The surface this antibody Fv covers on Hfq, an RNA chaperone from a Rhodobiaceae bacterium, takes in a helix with several acidic side chains, the loop after it and parts of neighbouring strands.

Target sequence: MLDNSLENISKLNESDFIDSLINEARLVTIFLVSGIKLEGIITSFDLSTITLRGSNNNIQLVYKHAISTILPV

Starting binder, VH and VL: VH: EVQLVESGGGLVQPGGSLRLSCAASGFTFSNYVMHWVRQAPGKGLEWVASILAKVGNTYYADSVKGRFTISADTSKNTAYLQMNSLRAEDTAVYYCARGGDYPEARNGLAYWGQGTLVTVSS VL: DIQMTQSPSSLSASVGDRVTITCRASQSIVKYVAWYQQKPGKAPKLLIYSTDKLQSGVPSRFSGSRSGTDFTLTISSLQPEDFATYYCQQAHRGIRTFGQGTKVEIK

Here is the predicted structure of the unmutated complex.
């Protein structure tokens, strides 16, 4: 696809949302499609993953396709 | 009602140490990022440090890295700023602050304490 | 790293004037800005969050906007109680930066 403006707009909106959470050092709950809940601060992301820092320096790589919801606290 | 009360300010010599406290009430302390913001006499606002107590993540301005440590005690709903190797340029009123009430409002510091004065002078 | 260059540093205006204060972000990665009012001897008071959202209890004569890297606070009709110093503030990756401040004096 030479021009995918709707996909690019969607990724920009998602990117801005996640960026704001990182910039605010925001506590989030991530709901996985499996039903598992993760809690922490998002520290970075790319097109397919999010890096989540939990308590005790616990760092997890979370694949976006496994995420149902990101809920800011 | 949200309340933030700073304490621990005073006069200290250069090279000395001081610990500030911010006693918080009226909200679930561990869920919020707590901030220290300072203002030198006649000058503007300068962010100093932040902590999210539930995760323990901390952030510091370059001007204080290695000298100041922010911490929190969730059992006391209190944030602390340990200030070491103090310099004359650290002289300021130190405020603690918290973001807004709604998820989308957290980027604005809606709640501030009264401030506590730290004077670093010979 | 990220600087917020606030202008003007001071201004004088009459009651009823439209007043505009600008903060320029040094990088386009700045997405959102907050604005504060501070009166002498008092803690700052939040006016605007997320660039253009009015904080609860703040008069509607205050508004915020953005054009590129320029963020603007507007007071549509200046009132005597608006004598104060105003600051912008950004956050990026947990680091917050304030502008230098703008002192607004009422003629």
């Amino acid at each position: 696809m030479l021009d995918n403006s709707l996909e690019n707009i969607s990724k920009l909106n998602e990117s801005d949302f996640i960026d704001s959470l990182i910039n605010e050092a925001r506590l989030v709950t991530i709901f996985l499609v499996s039903g598992i809940k993760l809690e922490g601060i998002i520290t970075s992301f790319d097109l397919s993953t999010i890096t989540l820092r939990g308590s005790n320096n616990n760092i997890q790589l979370v694949y976006k396709h496994a995420i149902s919801t990101i809920l800011p606290v | 009602e949200v309340q933030l009360v700073e304490s621990g300010g005073g006069l200290v010599q250069p090279g000395g140490s001081l610990r500030l406290s911010c006693a918080a009430s009226g909200f679930t302390f561990s869920n919020y990022v707590m901030h220290w913001v300072r203002q030198a006499p006649g000058k503007g606002l300068e962010w100093v440090a932040s902590i999210l107590a539930k995760v323990g993540n901390t952030y510091y301005a370059d001007s204080v890295k290695g000298r100041f440590t922010i911490s929190a005690d969730t059992s006391k709903n209190t944030a602390y700023l340990q200030m070491n190797s103090l310099r004359a340029e650290d002289t300021a009123v130190y405020y603690c602050a918290r973001g807004g009430d709604y998820p989308e409002a957290r980027n604005g510091l809606a709640y501030w304490g009264q401030g506590t004065l730290v004077t670093v002078s010979s | 790293d990220i600087q917020m260059t606030q202008s003007p540093s001071s201004l004088s205006a009459s009651v009823g004037d439209r007043v505009t204060i600008t903060c320029r972000a040094s990088q386009s990665i700045v997405k959102y800005v907050a604005w504060y009012q501070q009166k002498p001897g008092k803690a700052p008071k939040l006016l605007i969050y997320s660039t253009d959202k009015l904080q609860s209890g703040v008069p509607s004569r205050f508004s915020g906007s953005r054009s590129g890297t320029d963020f603007t606070l507007t007071i549509s009709s200046l009132q005597p109680e608006d004598f104060a110093t105003y600051y912008c503030q950004q956050a990026h990756r947990g680091i917050r930066t304030f502008g230098q401040g703008t002192k607004v004096e009422i003629k």

Residues are numbered sequentially along each chain, and binder residues are marked VH or VL. All structures and outcomes here are computed predictions, not laboratory measurements.

Q: Does isoleucine in place of VL Gly94 strengthen the binder's hold on the target?

A: No, predicted binding gets much weaker. The glycine makes a backbone-to-backbone hydrogen bond with target Asn23, whereas the variant has no reliable placement. A branched side chain may not fit so close an approach. The starting sequence remains the working design.

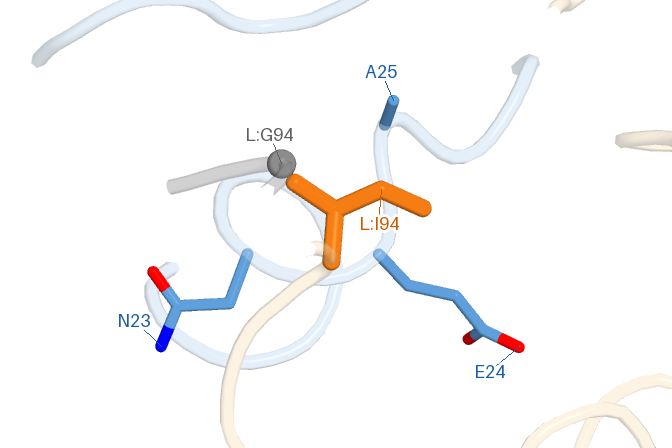
Isoleucine replaces VL Gly94 near target Asn23, with the old residue gray, the new orange and the target blue. Each close-up shows one of several predicted models, with close polar atoms joined by dashes; a bond that most other predictions lack is treated as absent in the text.

Q: Are phenylalanine in place of VH Tyr32 and aspartate in place of VL Ala91 likely to make the binder stickier?

A: No, it is predicted to be far less sticky. The tyrosine has no steady target contact, and the alanine only grazes target Asn23. The variant cannot be placed with confidence, which these sparse contacts do not explain.

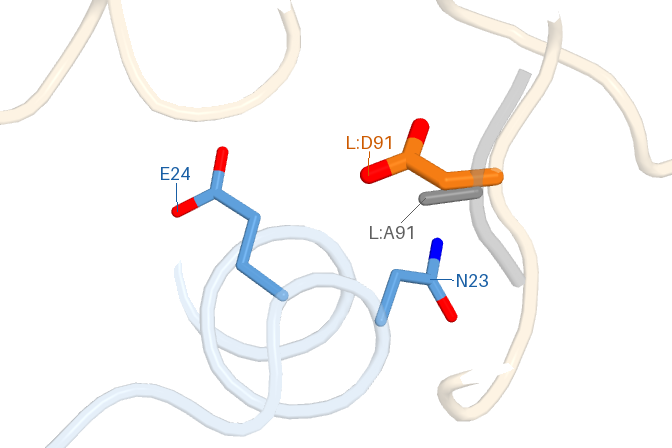
Aspartate replaces VL Ala91 near target Asn23 and Glu24.

Q: With alanine in place of VL His92 and asparagine in place of VL Arg93, how well does the binder bind?

A: Much less well, the prediction says. The histidine rests against target Asn23 and hydrogen-bonds to it, and the arginine adds a backbone hydrogen bond there. No dependable pose remains, perhaps because this grip loosens.

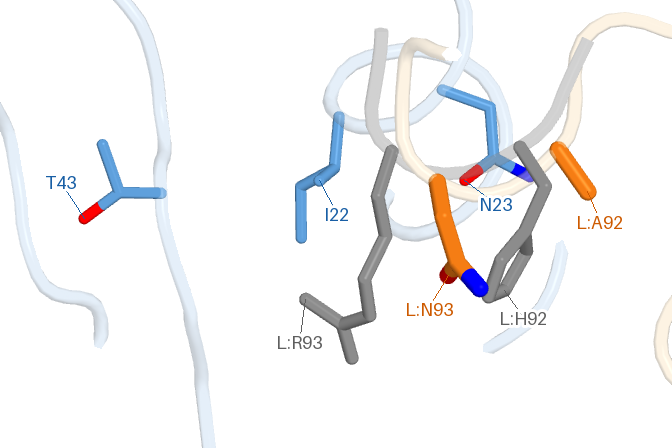
Alanine and asparagine replace VL His92 and Arg93 near target Ile22 and Asn23.

Q: Do phenylalanine in place of VH Val55 and serine in place of VL Ala91 strengthen binding?

A: No, modelled binding falls sharply, and the pose becomes uncertain. The valine nestles against target Gly40, Ile41, Arg53 and Gly54. A ring may be too bulky there, though the serine near target Asn23 could also matter.

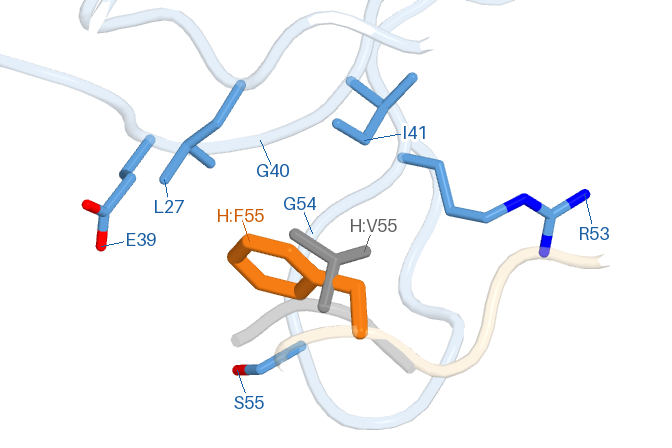
Phenylalanine replaces VH Val55 near target Gly40, Ile41, Arg53 and Gly54.

Q: Are methionine in place of VH Val55 and valine in place of VH Pro103 likely to make the binder stickier?

A: No, it is expected to be much less sticky, with no clear bound arrangement. Methionine lengthens a compact side chain lying against the target strands. Losing proline may relax a loop that makes a backbone hydrogen bond to target Arg26. Either could be responsible.

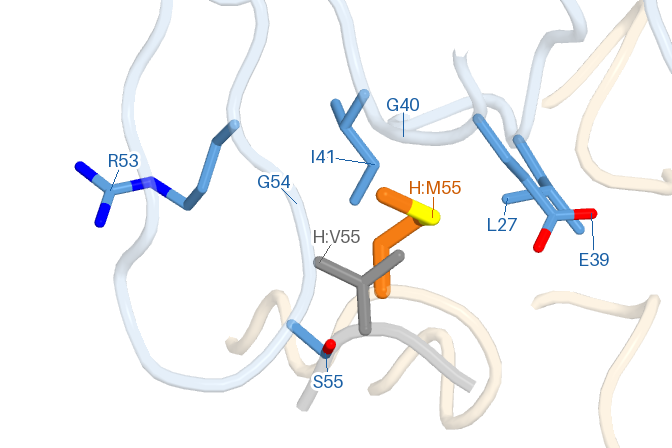
Methionine replaces VH Val55 near target Ile41 and Arg53.

Q: With valine in place of VH Tyr59, how well does the binder bind?

A: Far less well, by prediction. The tyrosine lies against target Ala25, and without it the binder's position is unresolved. Valine may be too short to cover that small residue.

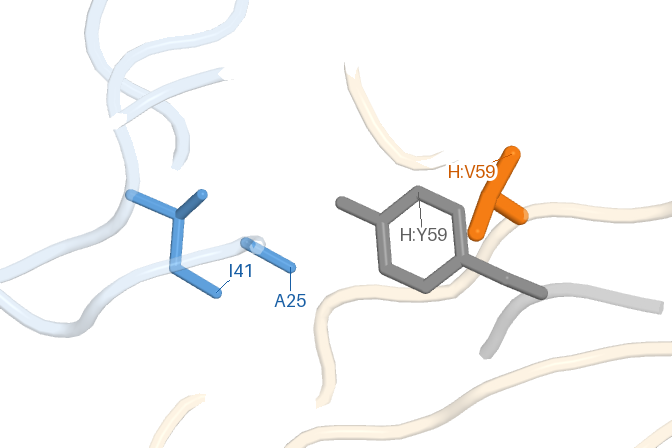
Valine replaces VH Tyr59 near target Ala25 and Ile41.

Q: Do phenylalanine in place of VH Leu52 and serine in place of VL Gly94 strengthen the hold?

A: No, the computed hold is much weaker, without a trustworthy pose. The leucine sits against target Leu27 and Ile41, and the glycine bonds to target Asn23. Both mutations add bulk where space may be tight.

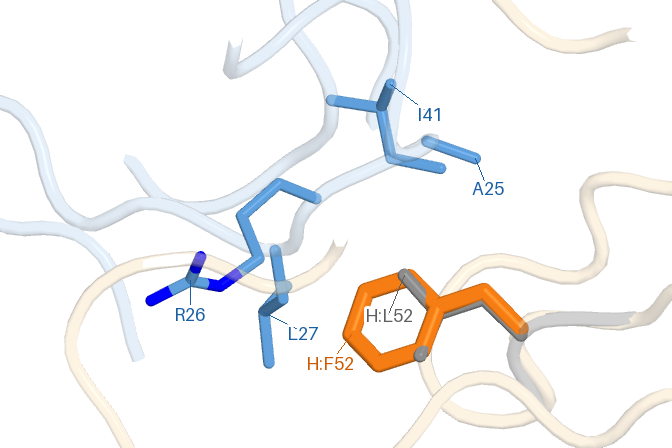
Phenylalanine replaces VH Leu52 near target Leu27 and Ile41.

Q: Are valine in place of VH Arg106 and aspartate in place of VL Ala91 likely to make the binder stickier?

A: Yes, it is predicted to be stickier, and this becomes the working design. The arginine presses against target Arg26, another positive charge, while valine only brushes target Ser20, Glu24 and Arg26. The aspartate settles against target Asn23, despite the like charge of Glu24 nearby.

VH Gly100 gains a backbone hydrogen bond to target Arg26, and VH Tyr102 meets target Phe17 and Pro72, while some packing on target Arg53, Gly54 and Val73 is lost. Reduced repulsion may help, but neither mutation is tested alone.

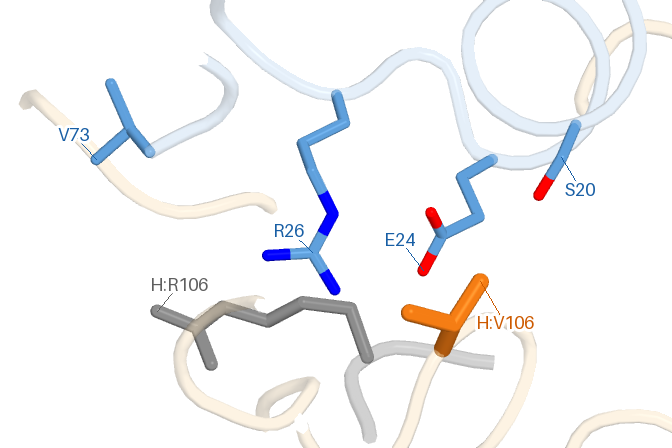
Valine replaces VH Arg106 near target Ser20, Glu24 and Arg26.

Q: With isoleucine in place of VH Leu52 and phenylalanine in place of VH Tyr59, how well does the binder bind?

A: It is expected to bind far less well. The original residues cover target Leu27 and Ala25 respectively, and the variant finds no convincing placement. Even a shifted branch or a missing hydroxyl may upset this fit.

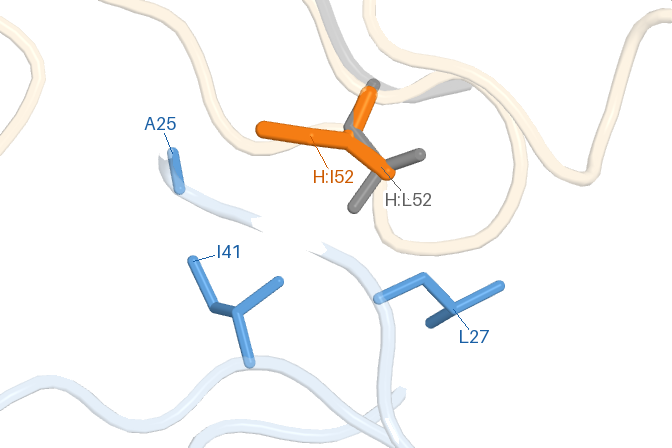
Isoleucine replaces VH Leu52 near target Ala25, Leu27 and Ile41.

Q: Does glutamate in place of VL Ile29 strengthen binding?

A: Yes, predicted binding strengthens, and the mutation joins the working design. Neither residue at this CDR-L1 position makes steady contact with the target, so contacts do not explain the gain.

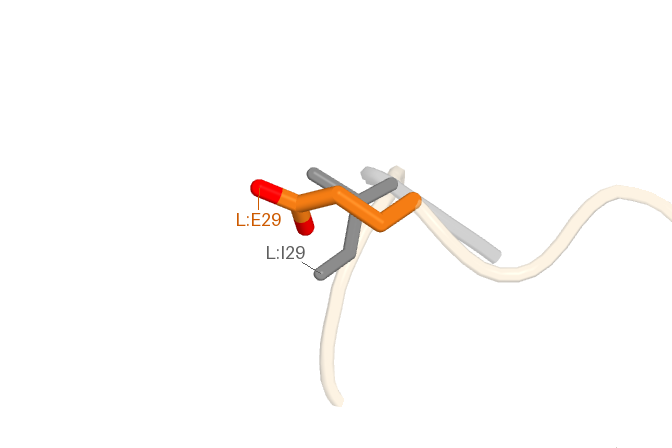
Glutamate replaces VL Ile29, with no target residue close enough to draw.

Q: Are arginine in place of VH Tyr102 and leucine in place of VH Val106 likely to make the binder stickier?

A: No, it is modelled as far less sticky. The tyrosine's packing against target Phe17, Arg26 and Pro72 gives way to a backbone hydrogen bond to Arg26, and VH Gly100 loses its own bond there. Leucine, like valine, only skims the target, though VL Lys31 now meets target Asp16. Lost aromatic packing is a plausible cause.

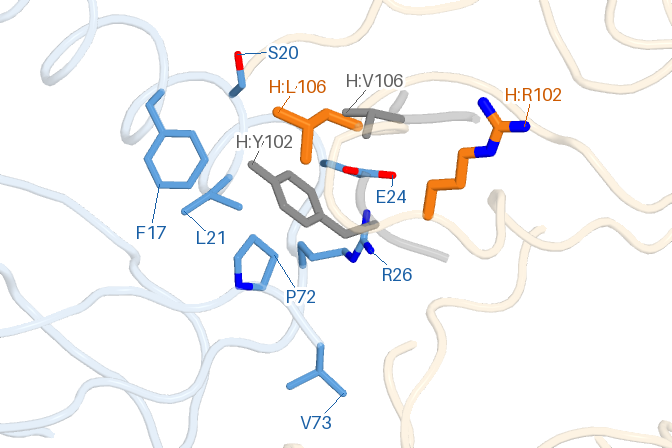
Arginine and leucine replace VH Tyr102 and Val106 near target Phe17, Arg26 and Pro72.

Q: With alanine in place of VH Val106 and aspartate in place of VL Tyr32, how well does the binder bind?

A: Much less well in the prediction, which yields no secure pose. The valine lightly touches target Glu24 and Arg26, and the tyrosine grazes target Asp16. The new aspartate may be repelled by that acidic neighbour.

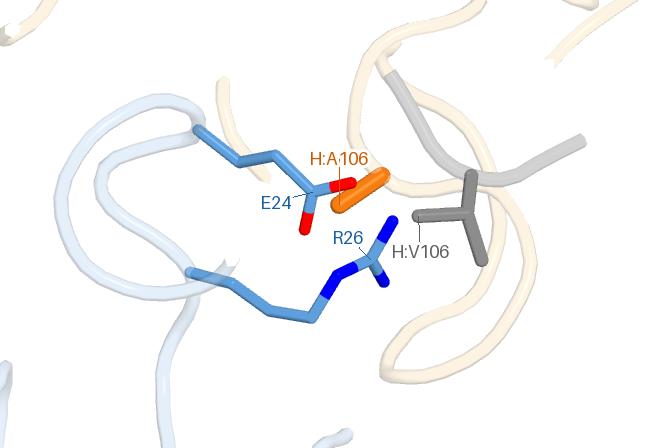
Alanine replaces VH Val106 near target Glu24 and Arg26.

Q: Does proline in place of VL Arg96 strengthen the hold?

A: No, computed binding drops steeply, leaving the pose in doubt. The arginine donates a hydrogen bond to the backbone of target Glu24. Proline cannot, and it may also distort CDR-L3.

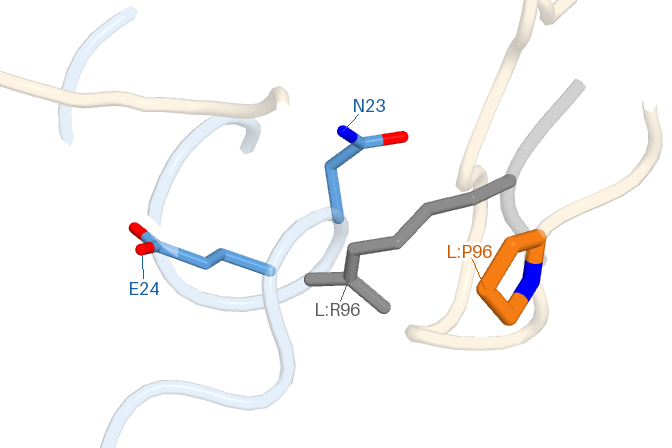
Proline replaces VL Arg96 near target Asn23 and Glu24.

Q: Are phenylalanine in place of VH Tyr32 and arginine in place of VH Val106 likely to make the binder stickier?

A: Yes, it is predicted to be stickier, and both enter the working design. Where valine makes only light contact, arginine lies against target Glu24, forms a salt bridge with it and makes a backbone hydrogen bond to target Arg26, despite their like charges. Phenylalanine, like tyrosine, just grazes target Val73. VH Tyr102 gains packing on that valine, while VH Asn107 loses a backbone bond to target Glu24.

This variant differs from the unsuccessful second one only by VL Glu29, which shows how strongly the surrounding sequence can sway a prediction.

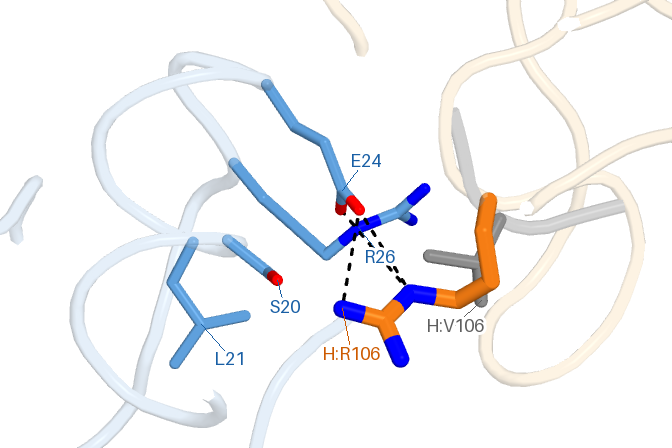
Arginine replaces VH Val106 near target Glu24 and Arg26.

Q: With leucine in place of VH Gly100 and glutamine in place of VL Asp91, how well does the binder bind?

A: Far less well, as modelled. Leucine keeps the backbone bond to target Arg26, and glutamine stays against target Asn23 while adding a hydrogen bond to Glu24. Other polar contacts appear, including a salt bridge from VL Arg96 to target Glu24. However, VH Tyr102 loses packing on target Arg26 and Val73, as does VH Arg106 on target Glu24. These losses may outweigh the new bonds.

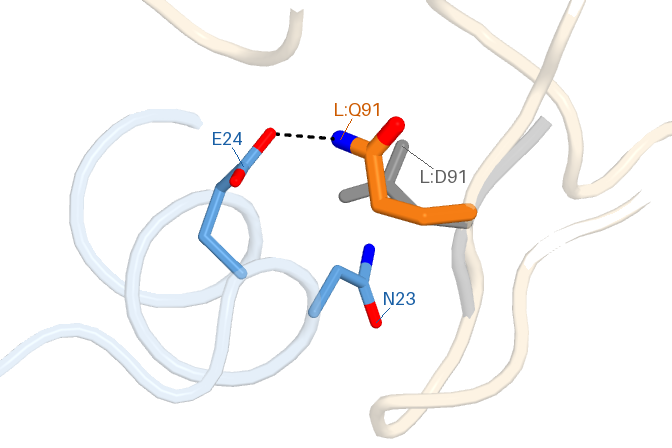
Glutamine replaces VL Asp91 near target Asn23 and Glu24.

Q: Do alanine in place of VH Arg106 and asparagine in place of VL Tyr32 strengthen binding?

A: No, predicted binding stays roughly where it was, and the working design is unchanged. Alanine keeps the backbone bond to target Arg26, shedding both the salt bridge to Glu24 and the like-charge pairing with Arg26. Asparagine gives up the tyrosine's hydrogen bond and packing with target Asp16, and VH Tyr102 loses its packing on target Val73. Relief from repulsion may offset these losses.

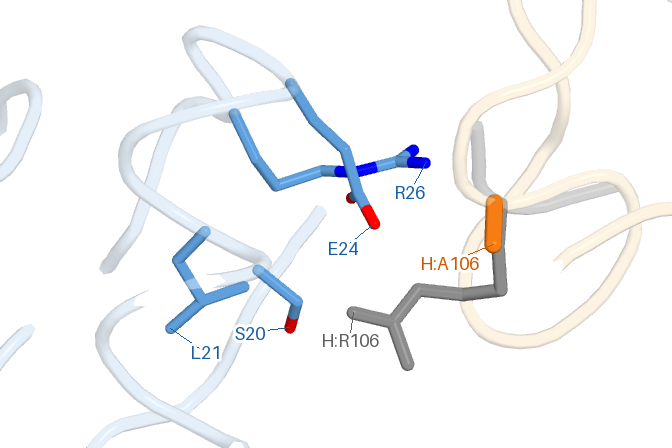
Alanine replaces VH Arg106 near target Glu24 and Arg26.

The best design overall carries VH Phe32, VL Glu29 and VL Asp91, with VH Arg106 restored. It is predicted to bind far better than the start, through a confidently modelled interface.

Final sequence: VH: EVQLVESGGGLVQPGGSLRLSCAASGFTFSNFVMHWVRQAPGKGLEWVASILAKVGNTYYADSVKGRFTISADTSKNTAYLQMNSLRAEDTAVYYCARGGDYPEARNGLAYWGQGTLVTVSS VL: DIQMTQSPSSLSASVGDRVTITCRASQSEVKYVAWYQQKPGKAPKLLIYSTDKLQSGVPSRFSGSRSGTDFTLTISSLQPEDFATYYCQQDHRGIRTFGQGTKVEIK

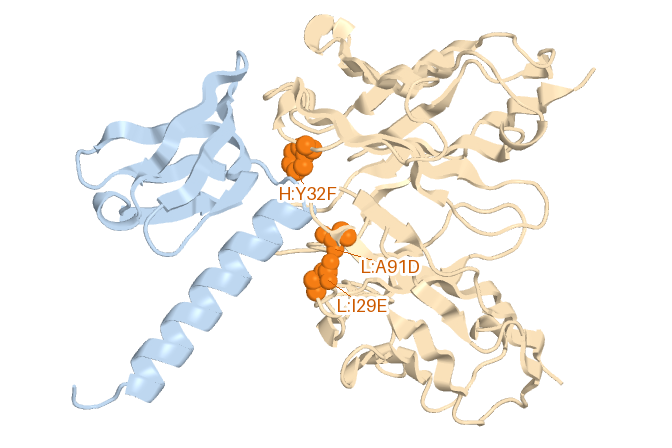
The final complex shows the target pale blue, the binder pale orange and side chains that differ from the start as orange spheres.

Against this target, the predictions favor backbone hydrogen bonds around the end of the helix: VL Arg93 and Gly94 with target Asn23, and VH Gly100 and Arg106 with target Arg26. They favor compact hydrophobic side chains at VH 52 and 55 against target Leu27 and Ile41, tyrosine at VH 59 over target Ala25, and an aromatic ring at VH 102 against target Arg26, Pro72 and Val73.

Positive side chains at VH 54, VL 93 and VH 106 pair with target Glu39, Asp19 and Glu24, though the last pairing appears dispensable. Aspartate at VL 91 fits beside target Asn23 in some sequence contexts, and glutamate at VL 29 helps without steady contact.

The predictions disfavor isoleucine at VL 94, proline at VL 96 and valine at VH 59. Paired mutations also suggest avoiding reshaped side chains at VH 52 and 55, loss of the VH 102 ring, an acid facing target Asp16, and extra polar bonds that come at the cost of packing.